# Reading a nanobody interface on a PTS transporter subunit

The nanobody studied here covers a mostly helical surface of PTS glucose/sucrose transporter subunit IIB from Streptomycetaceae. Stretches from both ends of the target sequence meet in this patch, where acidic side chains lie among leucines and other nonpolar residues.

Target sequence: MASKAEKIVAGLGGLDNIEEVEGCITRLRTEVVDPSLVDEAALKAAGAHGVVKMGTAIQVVIGTDADPIAAEIEDLM

Starting nanobody: QLQLVESGGGLVQAGGSMRLSCAASRNTDDYIMGWHRQAPGKQRELVAKILGIFARYADSVKGRFTISRDNTKNTVYLQMNSLKVEDTAVYYCAASSDLRGEHYWGQGTQVTVSS

Predicted starting complex, target first:
């Protein structure tokens, strides 16, 4: 079964689409290469409560596990 | 506690292929699984890592090595093709989770590539 981190990576358009990720309390703050590859429905299915797109800056509201998930994605990068 | 046991190493001629296996004692879905190697007199280096379907490779092995996993067997594989003498090393399986604060290593398996 896919982990929450794996599902979020997929919803952000795959590992190669993620340039930066950082946890901020309940949010993942990300920079992506191509924002058109970001799948909001997939992110919500992965447990996101909301997704904010501002150009290549994507914020994913995921709850209190934001910091550990960001760390896991950074370790994969 | 997570135990990792590597197998599949041995002697192979340059240009040949070999597949390494890493059997885990329990489910590893939440871990970044990886292969590292250490040649004599050198530092241990990352070869490949995988979380779910997403993989990363060292530049020296891209296009020749493939990391994969079989969730039903709690096993991670390293398929090594087009082997070179410089691939000679002890290969170690690793499991890592920053979320859990956990890092595990196997005992290693020797791969020797002869010319």
């Amino acid at each position: 079964m896919a982990s929450k981190a794996e599902k979020i990576v997929a919803g952000l358009g795959g590992l190669d689409n993620i340039e930066e990720v950082e946890g901020c309390i309940t949010r993942l703050r990300t920079e992506v290469v191509d924002p058109s590859l970001v799948d909001e429905a997939a992110l919500k299915a992965a447990g996101a409560h909301g997704v904010v797109k501002m150009g290549t800056a994507i914020q994913v509201v995921i709850g209190t596990d934001a910091d550990p998930i960001a760390a896991e994605i950074e370790d994969l990068m | 506690q997570l135990q990792l046991v590597e197998s599949g190493g041995g002697l192979v001629q340059a240009g040949g292929s070999m597949r390494l296996s890493c059997a885990a004692s329990r489910n590893t879905d939440d871990y970044i699984m990886g292969w590292h190697r250490q040649a004599p007199g050198k530092q241990r280096e990352l070869v490949a890592k995988i979380l779910g379907i997403f993989a990363r490779y060292a530049d020296s092995v891209k296009g020749r090595f493939t990391i994969s996993r079989d969730n039903t067997k709690n096993t991670v594989y390293l398929q090594m093709n087009s082997l070179k003498v410089e691939d000679t090393a002890v290969y170690y399986c690793a499991a890592s989770s920053d979320l859990r604060g956990e890092h595990y290593w196997g005992q290693g398996t020797q791969v020797t590539v002869s010319s």

Every structure and outcome below is a computed picture of the interface, and none comes from an experiment. Each mutant is compared with the reference, meaning the best design so far. All swaps are in the binder, and residues are numbered sequentially along each chain, without an antibody numbering scheme.

## CDR1 and CDR3 at the two ends of the target

What happens with glutamate in place of Asp29, a CDR1 residue that rests against the target's Met1 and hydrogen-bonds to its backbone? Computed binding goes down, so aspartate stays. Glutamate makes both of the same contacts, which leaves the loss unexplained.

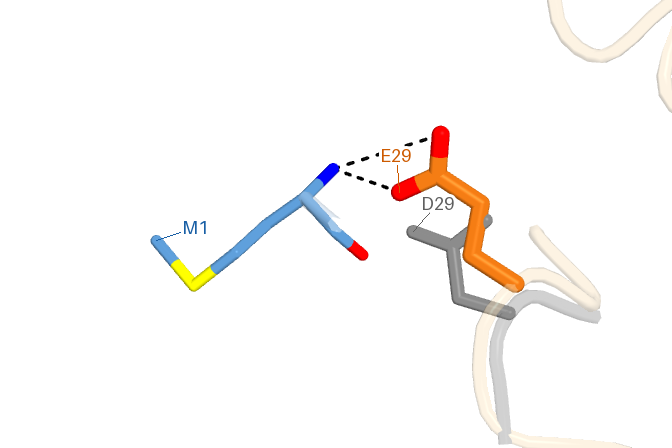
Glutamate (orange) in place of Asp29 (gray), beside the target's Met1 (blue). These views use one predicted model apiece and draw its polar contacts as dashes; the description keeps to bonds found in a majority of the models.

In CDR3, Asp98 touches the target's Ala71, forms a backbone hydrogen bond to Glu72 and lies near Asp75. How does histidine in place of Asp98 fare? The swap is predicted to boost binding greatly, and this mutant becomes the reference.

Histidine keeps the backbone bond, fits against the target's Pro68, Ala71, Glu72 and Asp75, and hydrogen-bonds to Asp75. The binder's Leu99 also reaches the target's Asp65. The likely reason for the gain is that repulsion between two carboxylates gives way to a hydrogen bond and broader packing.

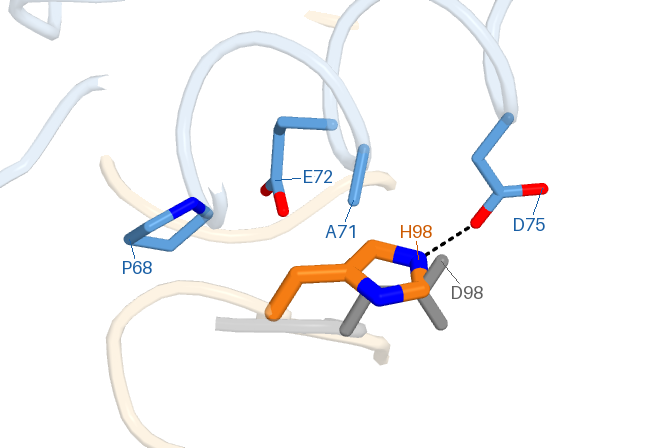
Histidine in place of Asp98, with the target's Pro68, Ala71, Glu72 and Asp75.

## CDR2 near Glu6, Leu15 and Asp16 of the target

The binder's Arg56 leans on the target's Leu15 and forms a salt bridge with Asp16. Does lysine in place of Arg56 make a difference? Predicted affinity is about the same, and the reference keeps arginine. Lysine holds on to Leu15, but the salt bridge disappears, as does the contact between the binder's Leu99 and the target's Asp65. Neither lost interaction seems essential.

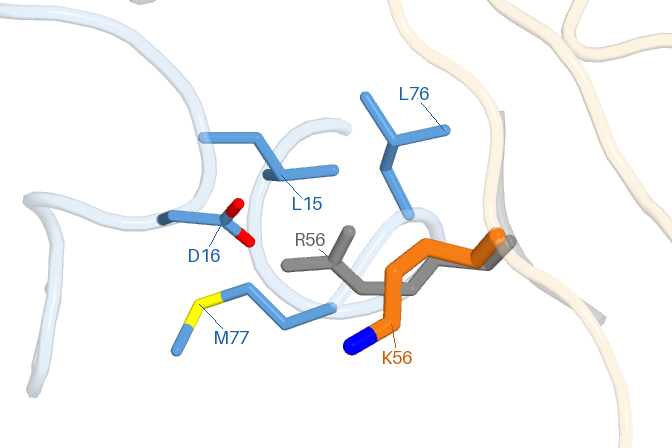
Lysine in place of Arg56, with the target's Leu15, Asp16, Leu76 and Met77.

What about alanine in place of Gly52, which only grazes the target's Glu6? This swap is computed to be strongly unfavorable, and the nanobody can no longer be placed on the target with confidence. There may be no room for even a methyl group, or the loop may need a backbone shape that only glycine adopts easily.

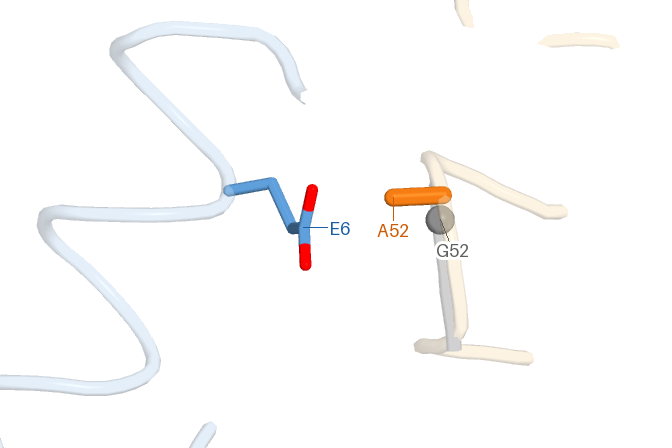
Alanine in place of Gly52, near the target's Glu6.

## Along CDR3 and back to CDR1

The binder's His98 lies against the target's Pro68, Ala71, Glu72 and Asp75, with hydrogen bonds to the last two. What does tyrosine in place of His98 do? It is predicted to diminish binding, so histidine remains. Tyrosine touches the same four residues and still bonds to Asp75, but the backbone bond to Glu72 is gone. Its larger ring may nudge the loop out of position.

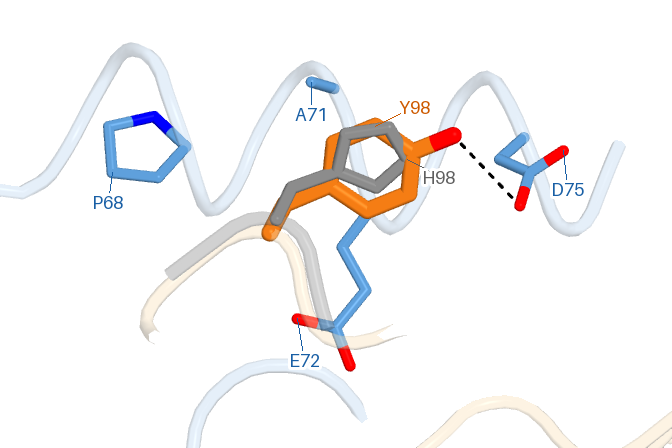
Tyrosine in place of His98, with the target's Pro68, Ala71, Glu72 and Asp75.

Farther along CDR3, His103 makes no lasting contact with the target. How does proline in place of His103 compare? Predicted affinity is lower, and the swap is dropped. Proline makes no lasting contact either, while the binder's Leu99 parts from the target's Asp65. The Lys56 mutant loses that same contact at no apparent cost, so proline's restriction of the loop backbone is a more plausible cause.

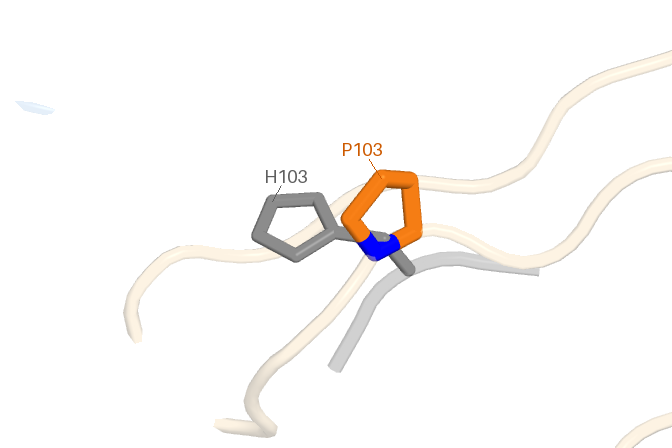
Proline in place of His103, with no target residue near enough to be shown.

What follows from leucine in place of Asp29, the residue that touches and hydrogen-bonds to the target's Met1? The swap is predicted to impair binding. Leucine still touches Met1, but its nonpolar side chain cannot supply the hydrogen bond. Since glutamate keeps that bond and also falls short, the position probably favors aspartate's short reach as well as its polarity.

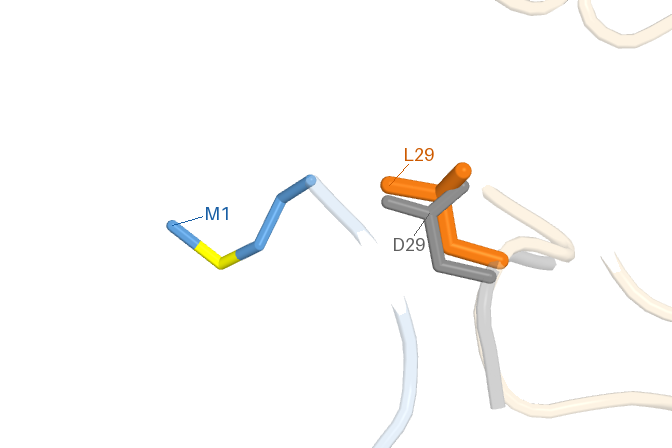
Leucine in place of Asp29, beside the target's Met1.

## CDR2 and CDR3 across the target's helices

The binder's Phe54 covers the target's Glu6, Val9, Ala10, Gly14 and Leu15, while its Leu99 meets the target's Asp65 and Pro68. What is the effect of tyrosine in place of Phe54 together with valine in place of Leu99? Computed binding goes up, and both swaps enter the reference.

Tyrosine retains all of the ring's contacts except Ala10. Valine stays on Pro68 and trades Asp65 for the target's Ile69, a nonpolar partner that may suit it better. Because the swaps arrive together, neither can be given the credit.

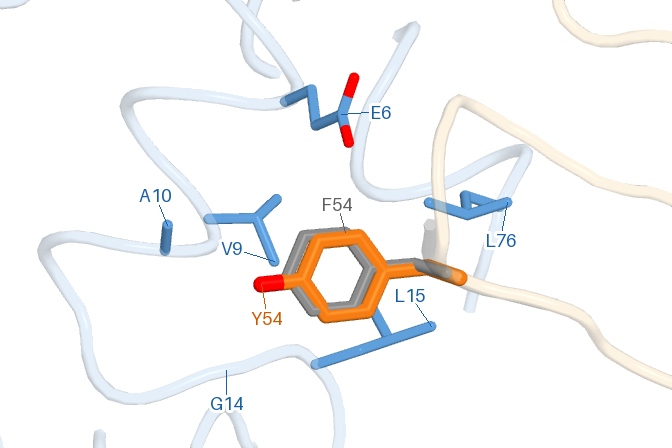
Tyrosine in place of Phe54, with the target's Glu6, Val9, Ala10, Gly14, Leu15 and Leu76.

How does the interface respond to tyrosine in place of Gly52, which has only a glancing contact with the target's Glu6? Predicted affinity is far lower, and no reliable bound arrangement emerges. A small side chain and a large one now give the same result, suggesting that this part of CDR2 depends on glycine's flexibility or minimal size.

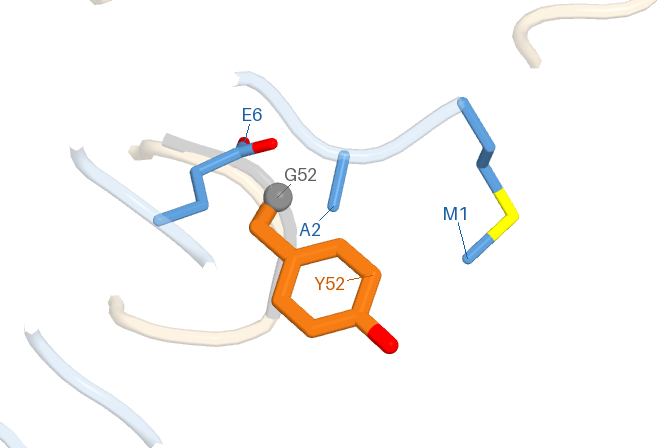
Tyrosine in place of Gly52, with the target's Met1, Ala2 and Glu6.

Next door, the binder's Leu51 nestles against the target's Glu6 and Leu76. What does lysine in place of Leu51 bring? Computed binding goes down sharply, and the complex is too uncertain for its contacts to be read. Although Glu6 offers an opposite charge, the spot probably calls for nonpolar packing, and burying a charged amine there would be costly.

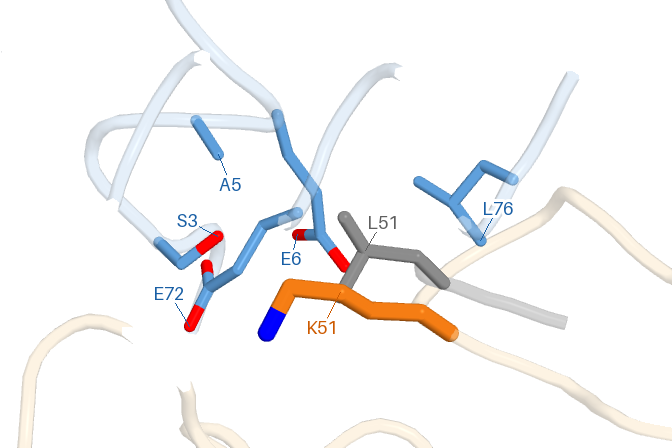
Lysine in place of Leu51, with the target's Ser3, Ala5, Glu6, Glu72 and Leu76.

In CDR3, Ser96 scarcely reaches the target's Glu72 and Asp75. What does lysine in place of Ser96 do? It is predicted to improve binding, and this mutant takes over as the reference. Lysine forms a salt bridge with Asp75, while the binder's Ile32 loses touch with the target's Leu76. The long, positive side chain appears to span a gap that serine cannot.

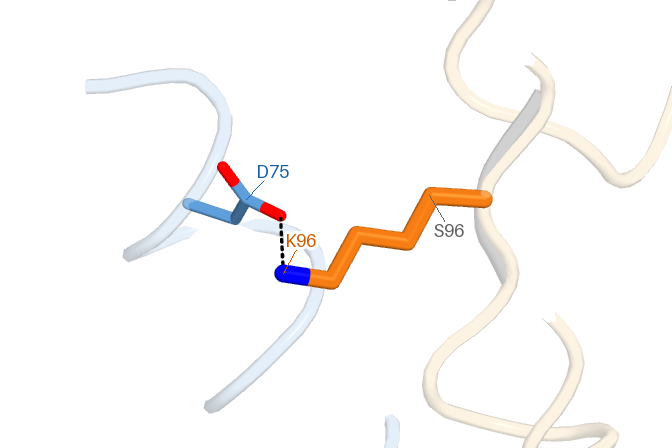
Lysine in place of Ser96, with the target's Asp75.

## Around the target's Leu15, Asp75 and Leu76

What happens with tyrosine in place of Arg56, the partner of the target's Leu15 and Asp16? The swap is computed to be highly unfavorable, so arginine stays. Tyrosine leaves both partners and settles against the target's Met77. Elsewhere, the binder's His98 gains contact with the target's Pro68, and its Lys49 loses contact with the target's Leu76.

Lysine at position 56 also lacks the salt bridge yet is tolerated. The damage therefore more likely comes from losing the Leu15 contact or the positive charge, or from the bulk of the ring.

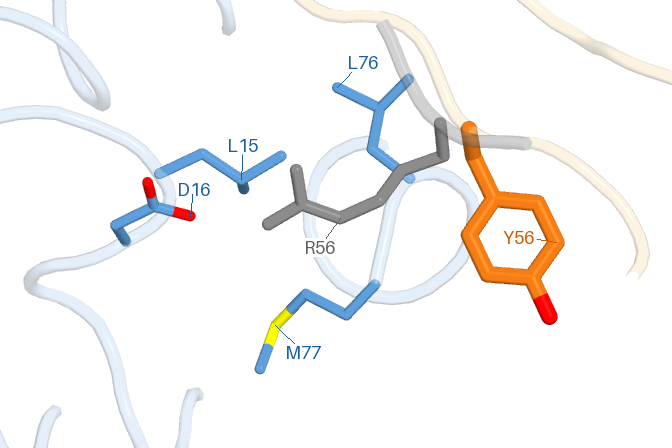
Tyrosine in place of Arg56, with the target's Leu15, Asp16, Leu76 and Met77.

The binder's Ile32 and His98 both touch the target's Glu72 and Asp75, and the histidine also hydrogen-bonds to both and meets Ala71. How does asparagine in place of Ile32 fare alongside isoleucine in place of His98? The pair is predicted to diminish binding greatly, and neither swap is kept.

Asparagine only brushes the target's Asp75 and Leu76. Isoleucine keeps histidine's packing and backbone bond and adds the target's Pro68, but it lacks the hydrogen bond to Asp75. The binder's Lys49 also loses its salt bridge to that residue. A looser hold around Asp75 may explain the result, though the two effects cannot be separated.

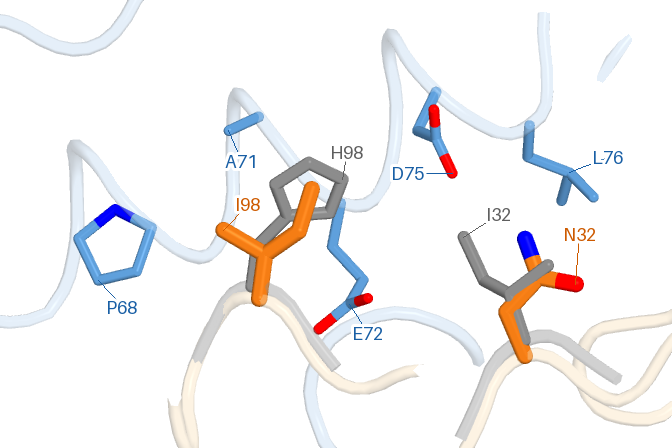
Asparagine in place of Ile32 and isoleucine in place of His98, with the target's Pro68, Ala71, Glu72, Asp75 and Leu76.

What about asparagine in place of Leu51, which sits against the target's Glu6 and Leu76? Predicted affinity is much lower, and the nanobody has no dependable placement. Asparagine is uncharged and close to leucine in size. Taken with the lysine mutant, this points to a need for a hydrophobic side chain here.

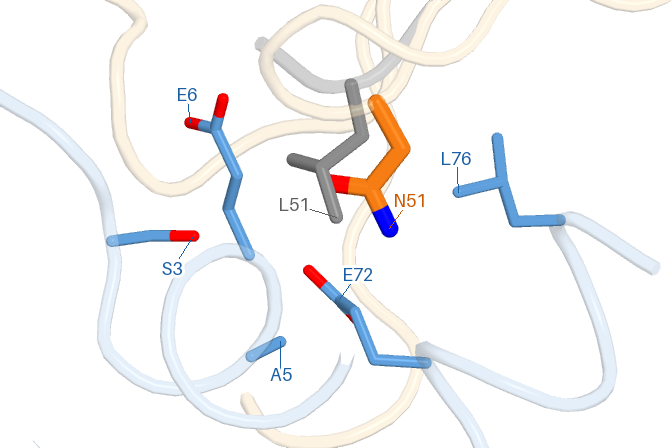
Asparagine in place of Leu51, laid onto the reference's pose, with the target's Ser3, Ala5, Glu6, Glu72 and Leu76.

The binder's Tyr54 spreads over the target's Glu6, Val9, Gly14 and Leu15. How does aspartate in place of Tyr54 compare? It is predicted to impair binding severely, and tyrosine remains. Of those four contacts only Leu15 survives, and the binder's Ile53 loses its backbone hydrogen bond to Glu6. A new bond from the binder's Arg56 to the backbone of the target's Leu76 does not make up for this. Aspartate is probably too small to cover the patch and may be repelled by Glu6.

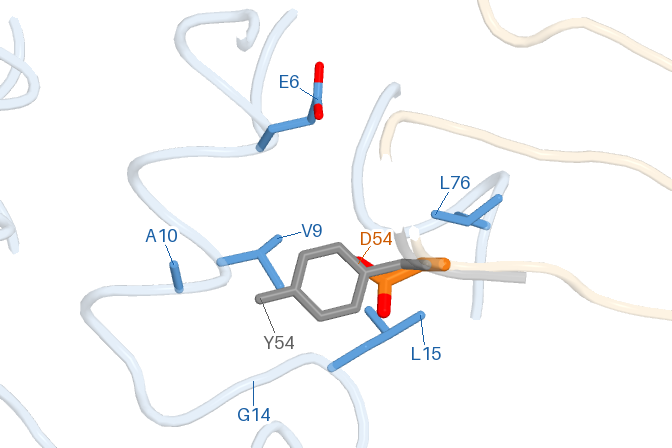
Aspartate in place of Tyr54, with the target's Glu6, Val9, Ala10, Gly14, Leu15 and Leu76.

In CDR2, Lys49 lies along the target's Leu76 and engages Asp75 through both a salt bridge and a hydrogen bond to its backbone. What does phenylalanine in place of Lys49 do? Computed binding goes down steeply, and the reference is unchanged.

The ring touches Asp75 and Leu76 but makes neither polar interaction. The binder's Tyr54 gains contact with Leu76, while its Asp29, Tyr54 and Val99 lose their packing against the target's Met1, Gly14 and Ile69, respectively. These scattered changes suggest that lysine helps seat the whole nanobody.

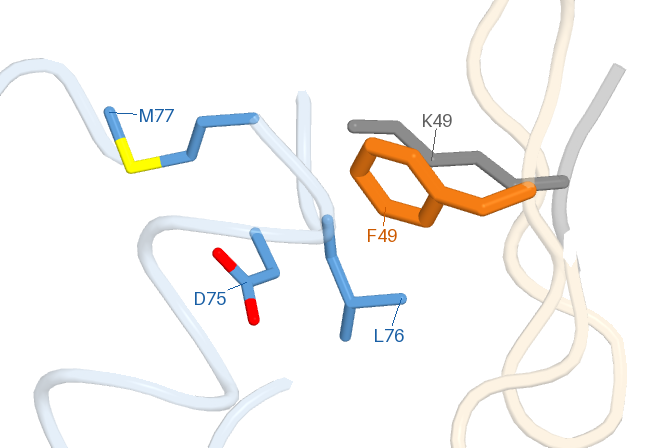
Phenylalanine in place of Lys49, with the target's Asp75, Leu76 and Met77.

## The interface as a whole

The best design in the series has tyrosine in place of Phe54, lysine in place of Ser96, histidine in place of Asp98 and valine in place of Leu99. Its predicted affinity is far higher than that of the starting nanobody, and its interface is modelled with confidence.

Final nanobody: QLQLVESGGGLVQAGGSMRLSCAASRNTDDYIMGWHRQAPGKQRELVAKILGIYARYADSVKGRFTISRDNTKNTVYLQMNSLKVEDTAVYYCAAKSHVRGEHYWGQGTQVTVSS

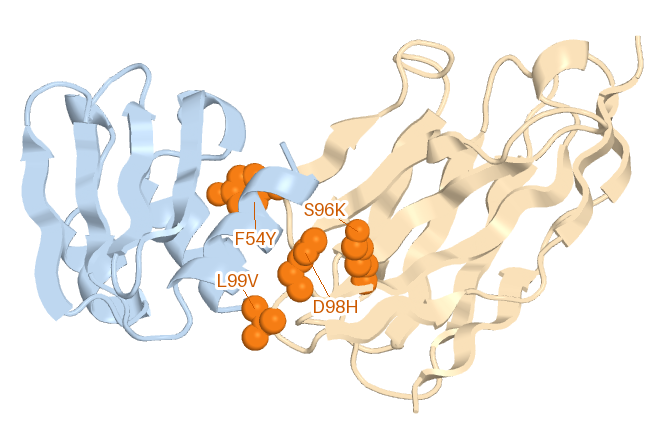
The whole final complex, with the target in pale blue, the binder in pale orange and the side chains that differ from the start as orange spheres.

What does this target want from a binder? Around its acidic Glu72 and Asp75, the predictions favor positive charges and hydrogen-bond donors: lysine at binder positions 49 and 96, and histidine at 98. For packing, they favor leucine at 51 against the target's Leu76 and an aromatic ring at 54 over its Val9 and Leu15. Glycine is preferred at binder position 52, aspartate at 29, and either arginine or lysine at 56. The binder's Ile32 and Val99 add packing, though neither is tested alone.

The predictions argue against acidic side chains at binder positions 54 and 98, polar or charged ones at 51, and anything larger than glycine at 52. They also disfavor aromatic rings at 49 and 56, and proline at 103, even though that position has no steady contact with the target.